The starting design is a nanobody, a single antibody domain that binds through three loops, CDR1, CDR2 and CDR3. Its target is an endonuclease from Bacteroidota, and the sequence shown may be only one domain of it. As modelled, the starting design has no reliable pose on the target, so none of its contacts can be stated. All structures here are computed, and whether a change helps or hurts binding is likewise a computer prediction that no measurement has confirmed. Residues are numbered sequentially along each chain, and D30T means that Asp30 becomes Thr.

Target sequence: MDIFVYILFSIKDDDRFEFGFASDLETRIKAHNQGLSPLTKNFRPWKLFATKKVETRSQAAIMVKDLRRMKSKDGMVIYMLQNDFVVSKE

Starting design: EVQLQESGGGLVQAGGSLRLSCAASGSTSDINVMGWYRQAPGKQREVVAVIIRGTIIFYVDSVKGRFTISRDNAKNTVYLQMNSLKPEDTAVYYCNVRSLGDGYTEEWGKGTLVTVSS

Folding the sequences together gives this model.
């Protein structure tokens, strides 16, 4: 089963990003947009910005930790470019 | 298939300006990341400026305030206006595009040399 590291952006606040991983991206994004996570509910709606397919949950967890440490949009952008993230259409 | 054509490099004195251009042709509708990278002698290729989905712009710290990236959607062309050039800006500059067509695709230009003399 494929595991995806994801980057979401808030439509309400386009400088706000959320990072995570899931095997089912569509279901995970719906959960955030339904308000099922206290950390993300106040900045709904969320849209997919970028993904990276990885082999293991351990790899995914490391990448999410790295993304959360970036502290800025610039750091996030550098990280995703260096790690060949696939940028979402539109 | 995407083909890239770079232009605008050359020799310039410190403090001068150059404008790099990169025209993309072929299957360009899926291109959502365009940018400029550079490689100085003996160094790894580094990102200079990137425009993502036409809205998010990134610059490496050393060029902020001096370089401006822009995109002409009608011509599928990305530009790098380089002002207040310094000798440390000397490098081969590469255009890069990425798309999500049938999977991940990436194309690089052949590079254009920028030499900044003191």
């Amino acid at each position: 089963m494929d595991i995806f590291v994801y980057i979401l952006f808030s439509i309400k606040d386009d400088d706000r990003f959320e990072f995570g991983f899931a095997s089912d991206l569509e279901t995970r994004i719906k959960a955030h947009n339904q308000g099922l996570s206290p950390l993300t509910k106040n900045f709904r709606p969320w849209k997919l910005f970028a993904t990276k397919k990885v082999e293991t949950r351990s790899q995914a967890a490391i990448m999410v930790k790295d993304l959360r440490r970036m502290k800025s949009k610039d750091g996030m952008v550098i990280y995703m470019l260096q790690n060949d993230f696939v940028v979402s259409k539109e | 298939e995407v083909q890239l054509q770079e232009s605008g490099g050359g020799l310039v004195q410190a403090g001068g300006s150059l404008r790099l251009s990169c025209a993309a042709s072929g299957s360009t509708s899926d291109i959502n990341v365009m940018g400029w990278y550079r490689q100085a002698p003996g160094k790894q290729r580094e990102v200079v400026a990137v425009i993502i989905r036409g809205t998010i712009i990134f610059y490496v710290d050393s060029v902020k305030g001096r370089f401006t990236i822009s995109r002409d959607n009608a011509k599928n062309t990305v530009y790098l206006q380089m002002n207040s050039l310094k000798p440390e800006d000397t490098a081969v500059y590469y255009c890069n595009v990425r798309s999500l067509g049938d999977g991940y695709t990436e194309e690089w230009g052949k590079g254009t040399l920028v030499t900044v003399s003191s």

Each design below changes the running best, which at first is the starting design. What does D30T/R53Q/R98S/L100V do? It removes the charges of Asp30 in CDR1, Arg53 in CDR2 and Arg98 in CDR3, and trims Leu100 in CDR3. The old residues' contacts are unknown.

The design ranks lower, so the starting design remains the running best. The new version has no dependable pose either, so contacts cannot explain the result.

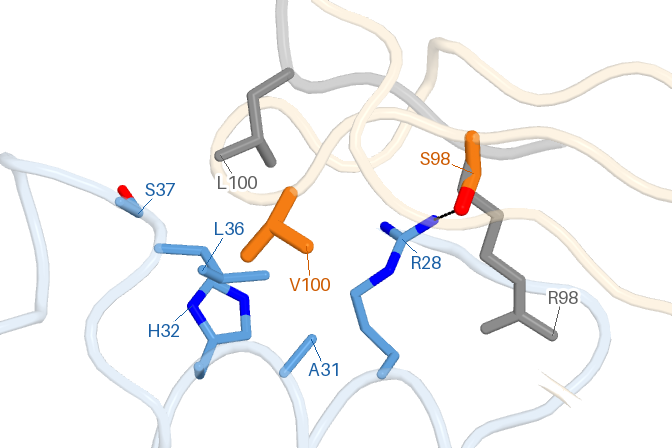
Close-up of R98S/L100V, old side chains gray, new ones orange and target residues Arg28, Ala31, His32, Leu36 and Ser37 blue, with the old binder laid onto the new pose. In every panel, a dashed line is a polar contact in that particular model; only those that persist from model to model count as bonds in the text.

Would N32I/V50M/F58Y/R98N suit the target? Asn32 in CDR1 becomes greasy, Val50 and Phe58 in CDR2 become Met and Tyr, and Arg98 gives up its charge. Again, no old contacts can be named.

The predicted effect is negative, and the running best stands. Without a trustworthy pose before or after, the four substitutions cannot be told apart.

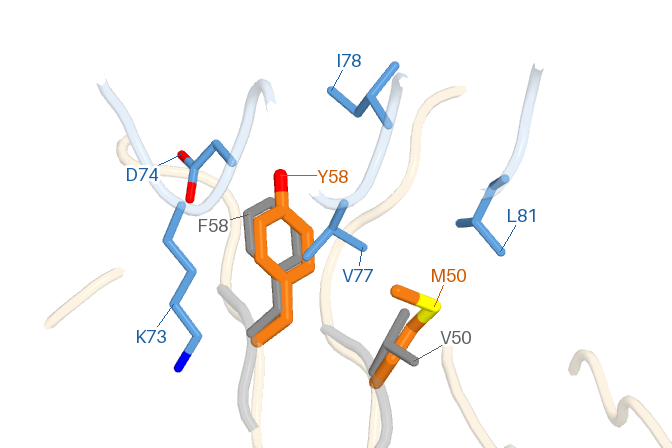
Close-up of V50M/F58Y with target residues Lys73, Asp74, Val77, Ile78 and Leu81, the old binder laid onto the new pose.

What if D30A/R53Q/F58K/L100F is made instead? Two charges go, one arrives at position 58, and an aromatic ring replaces Leu100. The old contacts are still unresolved.

This combination is predicted to be damaging and is not kept. The model places neither version reliably, so no reason can be read from it.

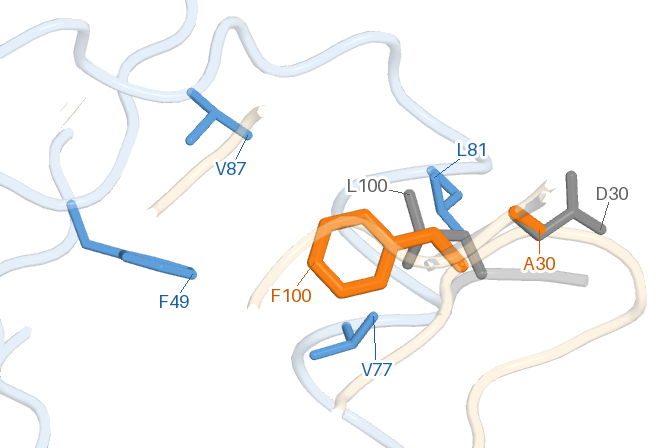
Close-up of D30A/L100F with target residues Phe49, Val77, Leu81 and Val87, the old binder laid onto the new pose.

How does R53I/F58Y/R98L/Y104W fare? Both arginines become greasy, Phe58 gains a hydroxyl, and Tyr104 in CDR3 becomes the larger Trp. What the old side chains touched remains unknown.

Predicted affinity decreases, and the running best is unchanged. Once more there is no reliable pose to account for it.

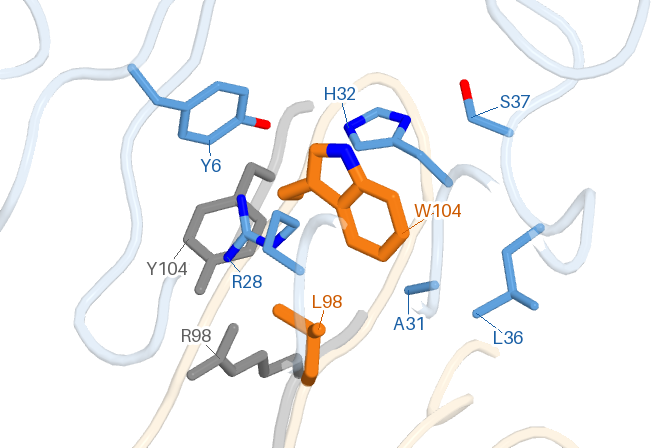
Close-up of R98L/Y104W with target residues Tyr6, Arg28, Ala31, His32, Leu36 and Ser37, the old binder laid onto the new pose.

Now take one substitution alone, L100T, which swaps a greasy CDR3 side chain for a smaller, polar one. Leu100 has no contacts that can be stated. What follows?

Predicted binding is greatly improved, and L100T is carried forward. The model now has a confident pose, in which the binder's Thr100 lies lightly against the target's Val86, Val87 and Lys89. Perhaps a polar side chain is more at ease than Leu beside charged Lys89.

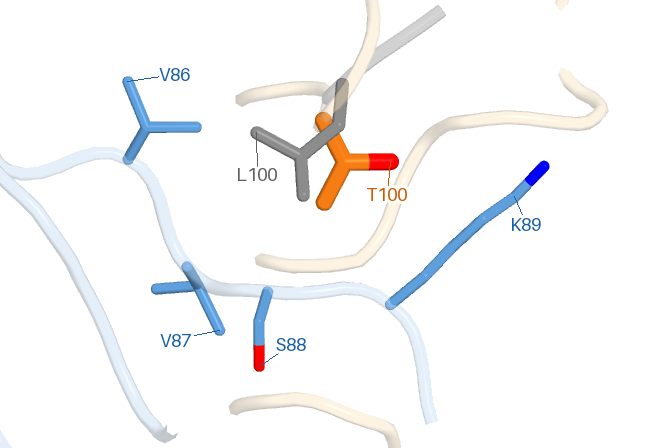
Close-up of L100T with target residues Val86, Val87, Ser88 and Lys89.

With a pose in hand, old contacts can be named. What does N32Y/V50I/R53G/R98N do? Asn32 hydrogen-bonds to the backbone of the target's Val87 and Ser88 and packs against Val87. Val50 rests on the target's Leu81. Arg53 packs against the target's Phe49, Val87 and Glu90 and hydrogen-bonds to Ser88, while Arg98 packs against Leu81 and bonds to its backbone.

The design ranks far lower, and the running best stays. The confident pose is gone. Gly53 has no side chain to replace Arg53's contacts, which may contribute, but the four changes are not separated.

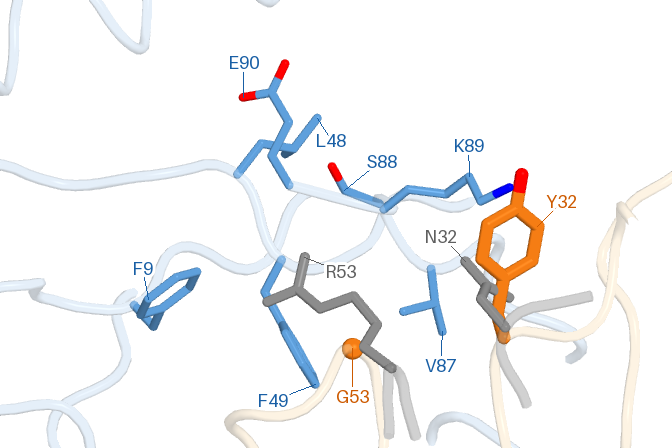
Close-up of N32Y/R53G with target residues Phe9, Leu48, Phe49, Val87, Ser88, Lys89 and Glu90.

What if only Arg53 changes, as R53Y? The old side chain packs against the target's Phe49, Val87 and Glu90 and hydrogen-bonds to Ser88.

Predicted binding is essentially unchanged, and the running best keeps Arg53. Tyr53 packs against the same three target residues plus Ser88 and Lys89, and bonds to the backbone of Ser88. Elsewhere, the binder's Asp30 loses a salt bridge with the target's Lys89, and Ile52 and Ile56 lose some packing. These gains and losses may roughly cancel.

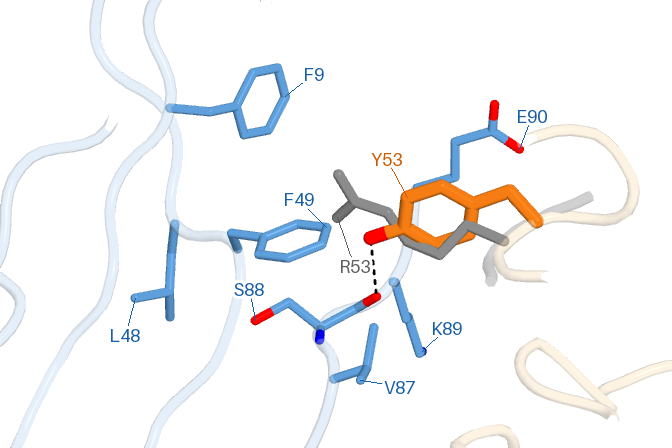
Close-up of R53Y with target residues Phe9, Leu48, Phe49, Val87, Ser88, Lys89 and Glu90.

Can the interface absorb V50F/F58M/R98K/T100H? Val50 packs on the target's Leu81, and Phe58 on its Asp74, Val77 and Ile78. Arg98 packs on Leu81 and bonds to its backbone, and Thr100 lies lightly by Val86, Val87 and Lys89.

As a group, the substitutions are predicted to be tolerated, with no clear gain, and are not carried forward. Phe50 still packs on Leu81, Met58 keeps Val77 and Ile78, and His100 packs against Lys89, while Lys98 only grazes Leu81. The binder's Tyr37 gains a bond to the backbone of Leu81, which may help offset the weaker contact at 98.

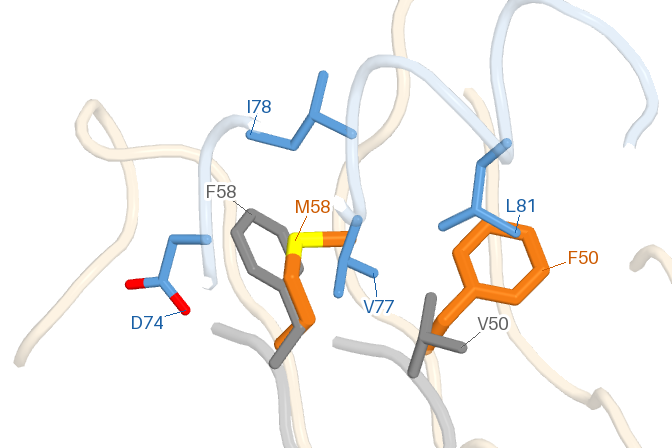
Close-up of V50F/F58M with target residues Asp74, Val77, Ile78 and Leu81.

What becomes of the running best with N32F/F58S/R98I/T100V? Asn32 and Arg98 bond to target backbone, at Val87 and Ser88 and at Leu81 respectively. Phe58 packs on the target's Asp74, Val77 and Ile78, and Thr100 sits lightly near Lys89.

The predicted effect is strongly negative, and the design is dropped. No reliable pose survives. Phe32 and Ile98 cannot make side-chain hydrogen bonds, a plausible part of the loss, though the blame cannot be divided.

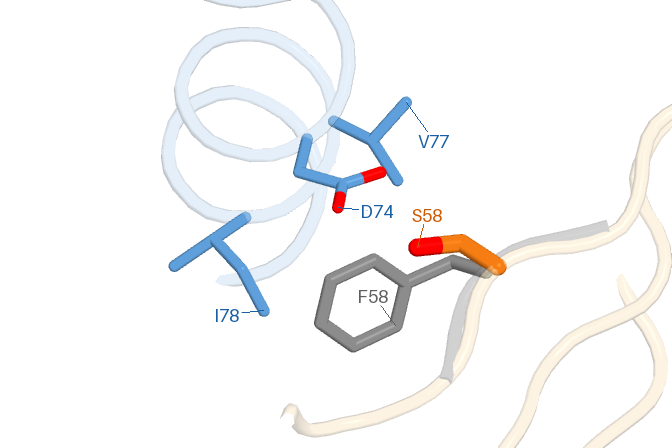
Close-up of F58S with target residues Asp74, Val77 and Ile78, the variant laid onto the earlier design's pose.

Consider four substitutions within CDR2, R53Y/T55R/I56Q/F58H. Arg53 contacts the target's Phe49, Val87, Ser88 and Glu90, Thr55 touches nothing steadily, Ile56 packs on Phe49, and Phe58 packs on Asp74, Val77 and Ile78. How does the set rank?

It ranks far higher and becomes the running best, all four changes included. Tyr53 packs across the target's Phe49 and Val87 to Glu90 and bonds to the backbone of Ser88. Arg55 forms a salt bridge with Glu90, and His58 packs on Lys73 and Val77 and hydrogen-bonds to Asp74. Gln56 makes only light contact. New polar contacts with two acidic target residues are a likely contributor, but the set does not show which substitution matters most.

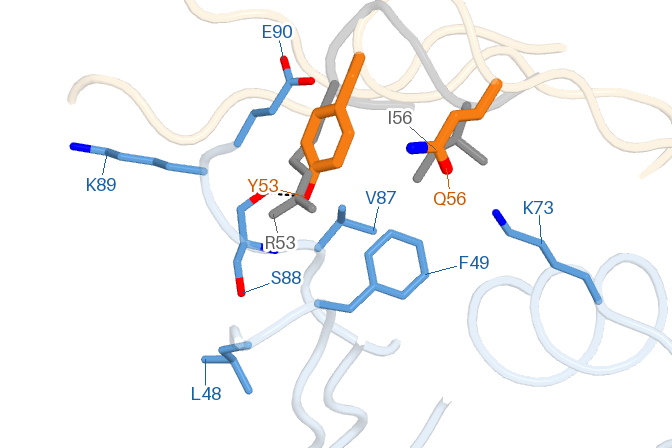
Close-up of R53Y/I56Q with target residues Leu48, Phe49, Lys73, Val87, Ser88, Lys89 and Glu90.

What does Y53K do on its own? Tyr53 packs against the target's Phe49, Val87, Ser88, Lys89 and Glu90 and bonds to the backbone of Ser88.

Predicted affinity decreases sharply, and Tyr53 stays. Lys53 keeps the backbone bond but loses the packing, and the salt bridge from the binder's Arg55 to Glu90 disappears too. Lysine's flexible chain probably cannot replace the broad contact of an aromatic ring.

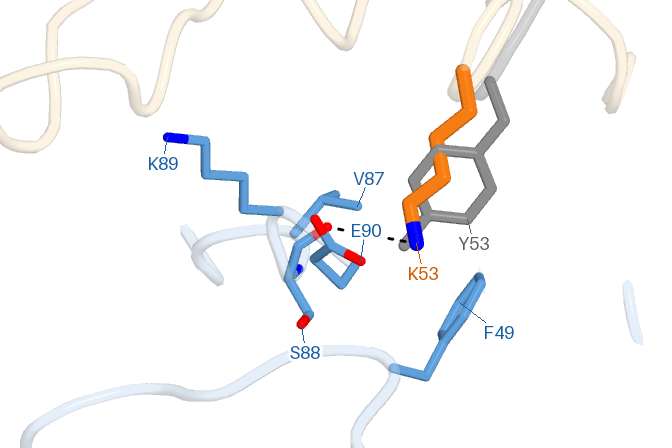
Close-up of Y53K with target residues Phe49, Val87, Ser88, Lys89 and Glu90.

And Y53T, again starting from Tyr53 with its broad packing and its bond to Ser88?

This too is predicted to be highly damaging, and the running best holds. Thr53 makes no steady contact with the target, and the binder's Ile52 no longer packs on Phe49. Threonine is probably too small to fill the space.

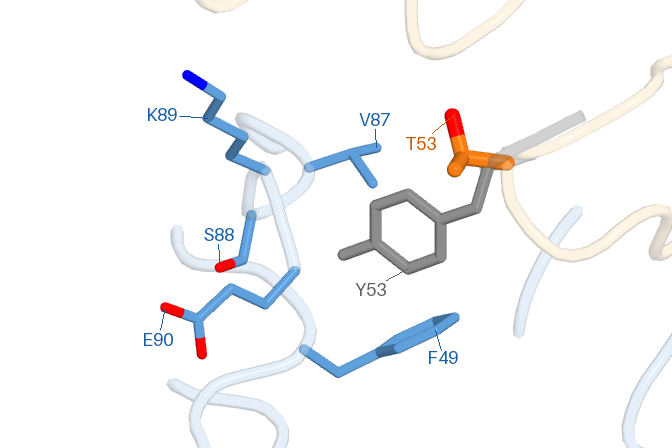
Close-up of Y53T with target residues Phe49, Val87, Ser88, Lys89 and Glu90.

What if Y53K is joined by others, as Y53K/R55K/H58F/R98G? Besides Tyr53's contacts, at stake are Arg55's salt bridge with the target's Glu90, His58's contacts with Lys73, Asp74 and Val77, and Arg98's bonds to the backbone of Leu81 and Phe85.

Predicted binding is severely reduced, and nothing is carried forward. The confident pose is lost. Y53K is damaging alone, so it may well contribute here, but the other three remain unjudged.

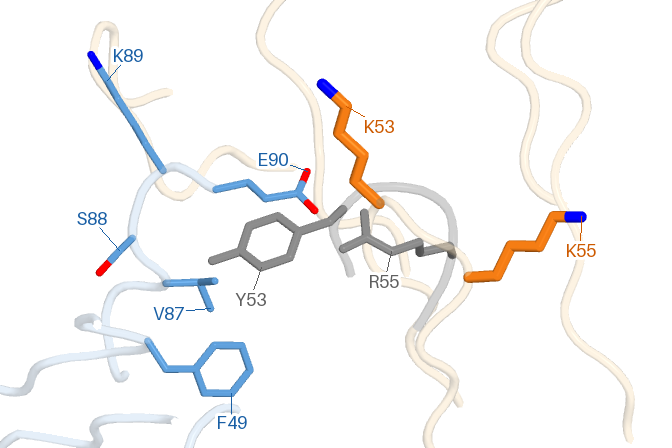
Close-up of Y53K/R55K with target residues Phe49, Val87, Ser88, Lys89 and Glu90, the variant laid onto the earlier design's pose.

Does R55H matter by itself? Arg55 in CDR2 makes a salt bridge with the target's Glu90.

It is predicted to be tolerated, with almost no shift in rank, and the running best keeps Arg55. His55 hydrogen-bonds to Glu90 instead, so a polar partner for this acid may be enough.

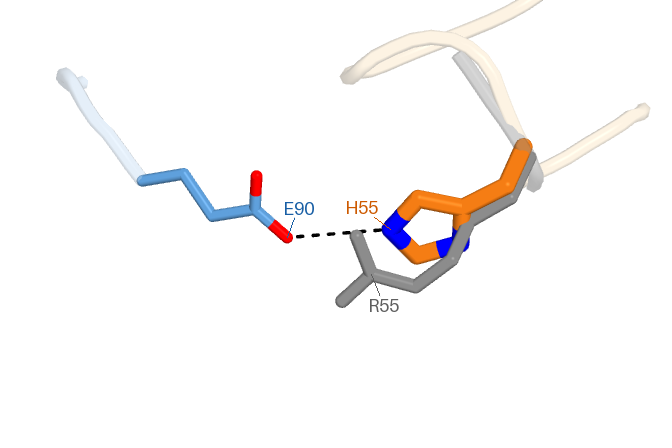
Close-up of R55H with target residue Glu90.

What does H58L do, given that His58 packs on the target's Lys73 and Val77 and hydrogen-bonds to Asp74?

The design ranks far lower, and His58 remains. Leu58 still packs, now on Asp74, Val77 and Ile78, but cannot hydrogen-bond through its side chain. The backbone bonds from the binder's Arg45 and Val47 to the target's Gln82 are lost as well. Losing polar contact beside Asp74 is a likely cause.

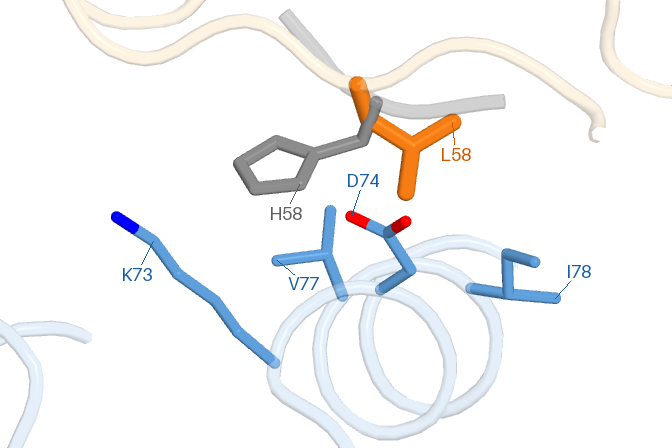
Close-up of H58L with target residues Lys73, Asp74, Val77 and Ile78.

Is V50I, one extra carbon on a residue that packs against the target's Leu81, a small matter?

It is predicted to be damaging, and Val50 stays. Ile50 still packs on Leu81, and the binder's Val33 joins it, though Arg45's backbone bond to Gln82 goes. The contacts do not fully explain the drop, and bulk alone is a doubtful reason, since the larger Phe50 was tolerated within an earlier group.

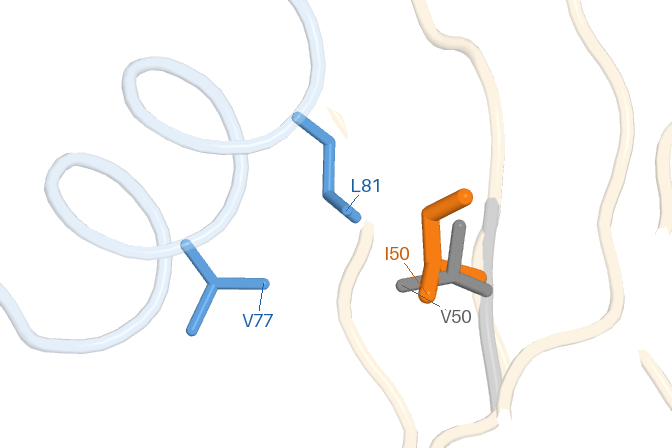
Close-up of V50I with target residues Val77 and Leu81.

What happens with Y53F/Y59R/T100A/Y104V? Tyr53 has its packing and its bond to Ser88, Tyr59 lightly meets the target's Asp74 and Ile78, Thr100 packs on Lys89, and Tyr104 on Val86.

The predicted effect is strongly negative, and the running best is kept. Ala100 and Val104 hold their packing and Arg59 stays near Asp74, but Phe53 has no steady contact, and Arg55's salt bridge is gone. Phe53 lacks the hydroxyl needed for a side-chain hydrogen bond, which may matter, though the group does not prove it.

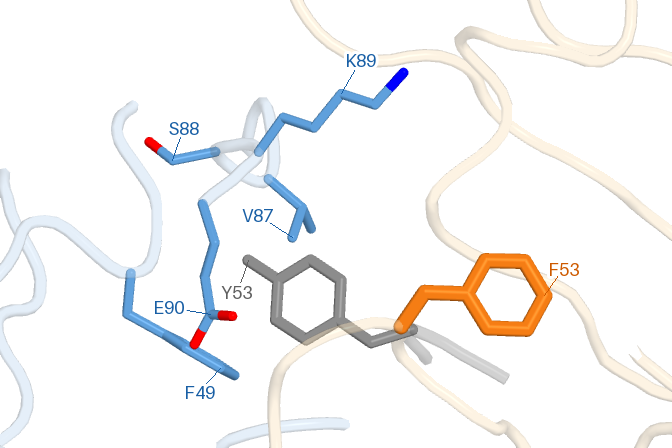
Close-up of Y53F with target residues Phe49, Val87, Ser88, Lys89 and Glu90.

Finally, how does V50K/R55V/H58L/Y59W rank? Val50 packs on the target's Leu81, Arg55 pairs with Glu90, His58 engages Lys73, Asp74 and Val77, and Tyr59 lies lightly by Asp74 and Ile78.

It ranks far lower and is not kept, and no dependable pose remains. H58L is damaging alone and may contribute, as may a charged Lys50 facing greasy Leu81.

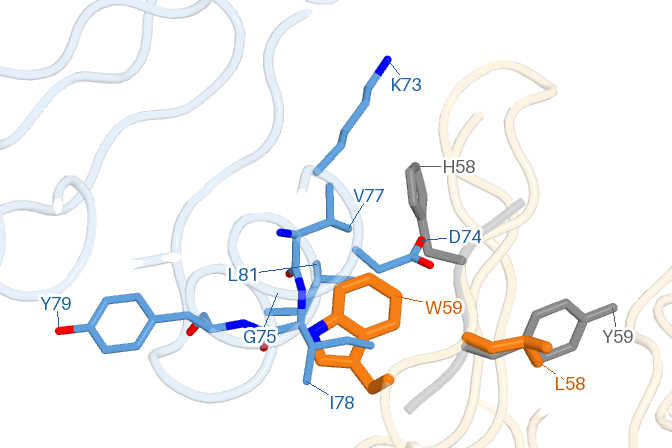
Close-up of H58L/Y59W with target residues Lys73, Asp74, Gly75, Val77, Ile78, Tyr79 and Leu81, the variant laid onto the earlier design's pose.

The overall best is therefore the starting design plus R53Y/T55R/I56Q/F58H/L100T. It ranks far above the start, and its modelled interface is confident.

Final design: EVQLQESGGGLVQAGGSLRLSCAASGSTSDINVMGWYRQAPGKQREVVAVIIYGRQIHYVDSVKGRFTISRDNAKNTVYLQMNSLKPEDTAVYYCNVRSTGDGYTEEWGKGTLVTVSS

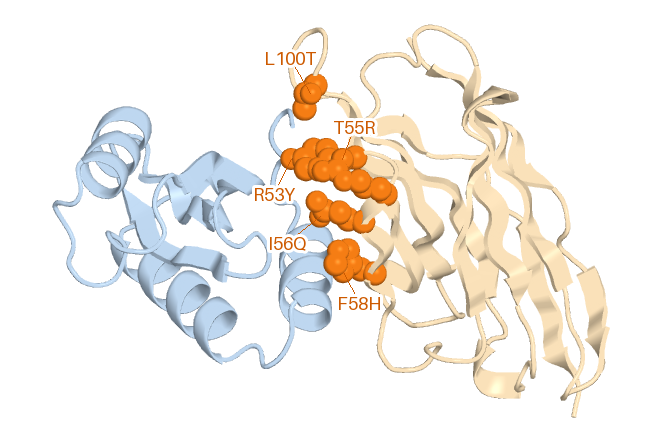
The whole final complex, target pale blue and binder pale orange, with the side chains that differ from the start as orange spheres.

What does this target want from a binder? The predictions favor a CDR2 that covers Phe49, the helix from Lys73 to Gln82 and the end of the chain up to Glu90. Position 53 needs a broad side chain that both packs and hydrogen-bonds. Tyr serves, and Arg did about as well in an earlier background, whereas Lys and Thr are each strongly damaging alone. Position 58 favors His beside Asp74 in the final background, where Leu is strongly damaging, although Phe and Met served in the earlier one. Position 55 suits Arg or His facing Glu90. Position 50 should stay Val, since even Ile ranks lower.

In CDR3, Thr100 is strongly favored over Leu, and His100 was tolerated within a group. Asn32 and Arg98 hold target backbone. Most groups replacing them rank lower, but neither was tested alone, and Lys98 sat in a tolerated group. Tyr104 packs on Val86, and its replacements were likewise never isolated. The predictions advise against giving up polar contacts near Asp74 and Glu90, or shrinking the side chain at position 53.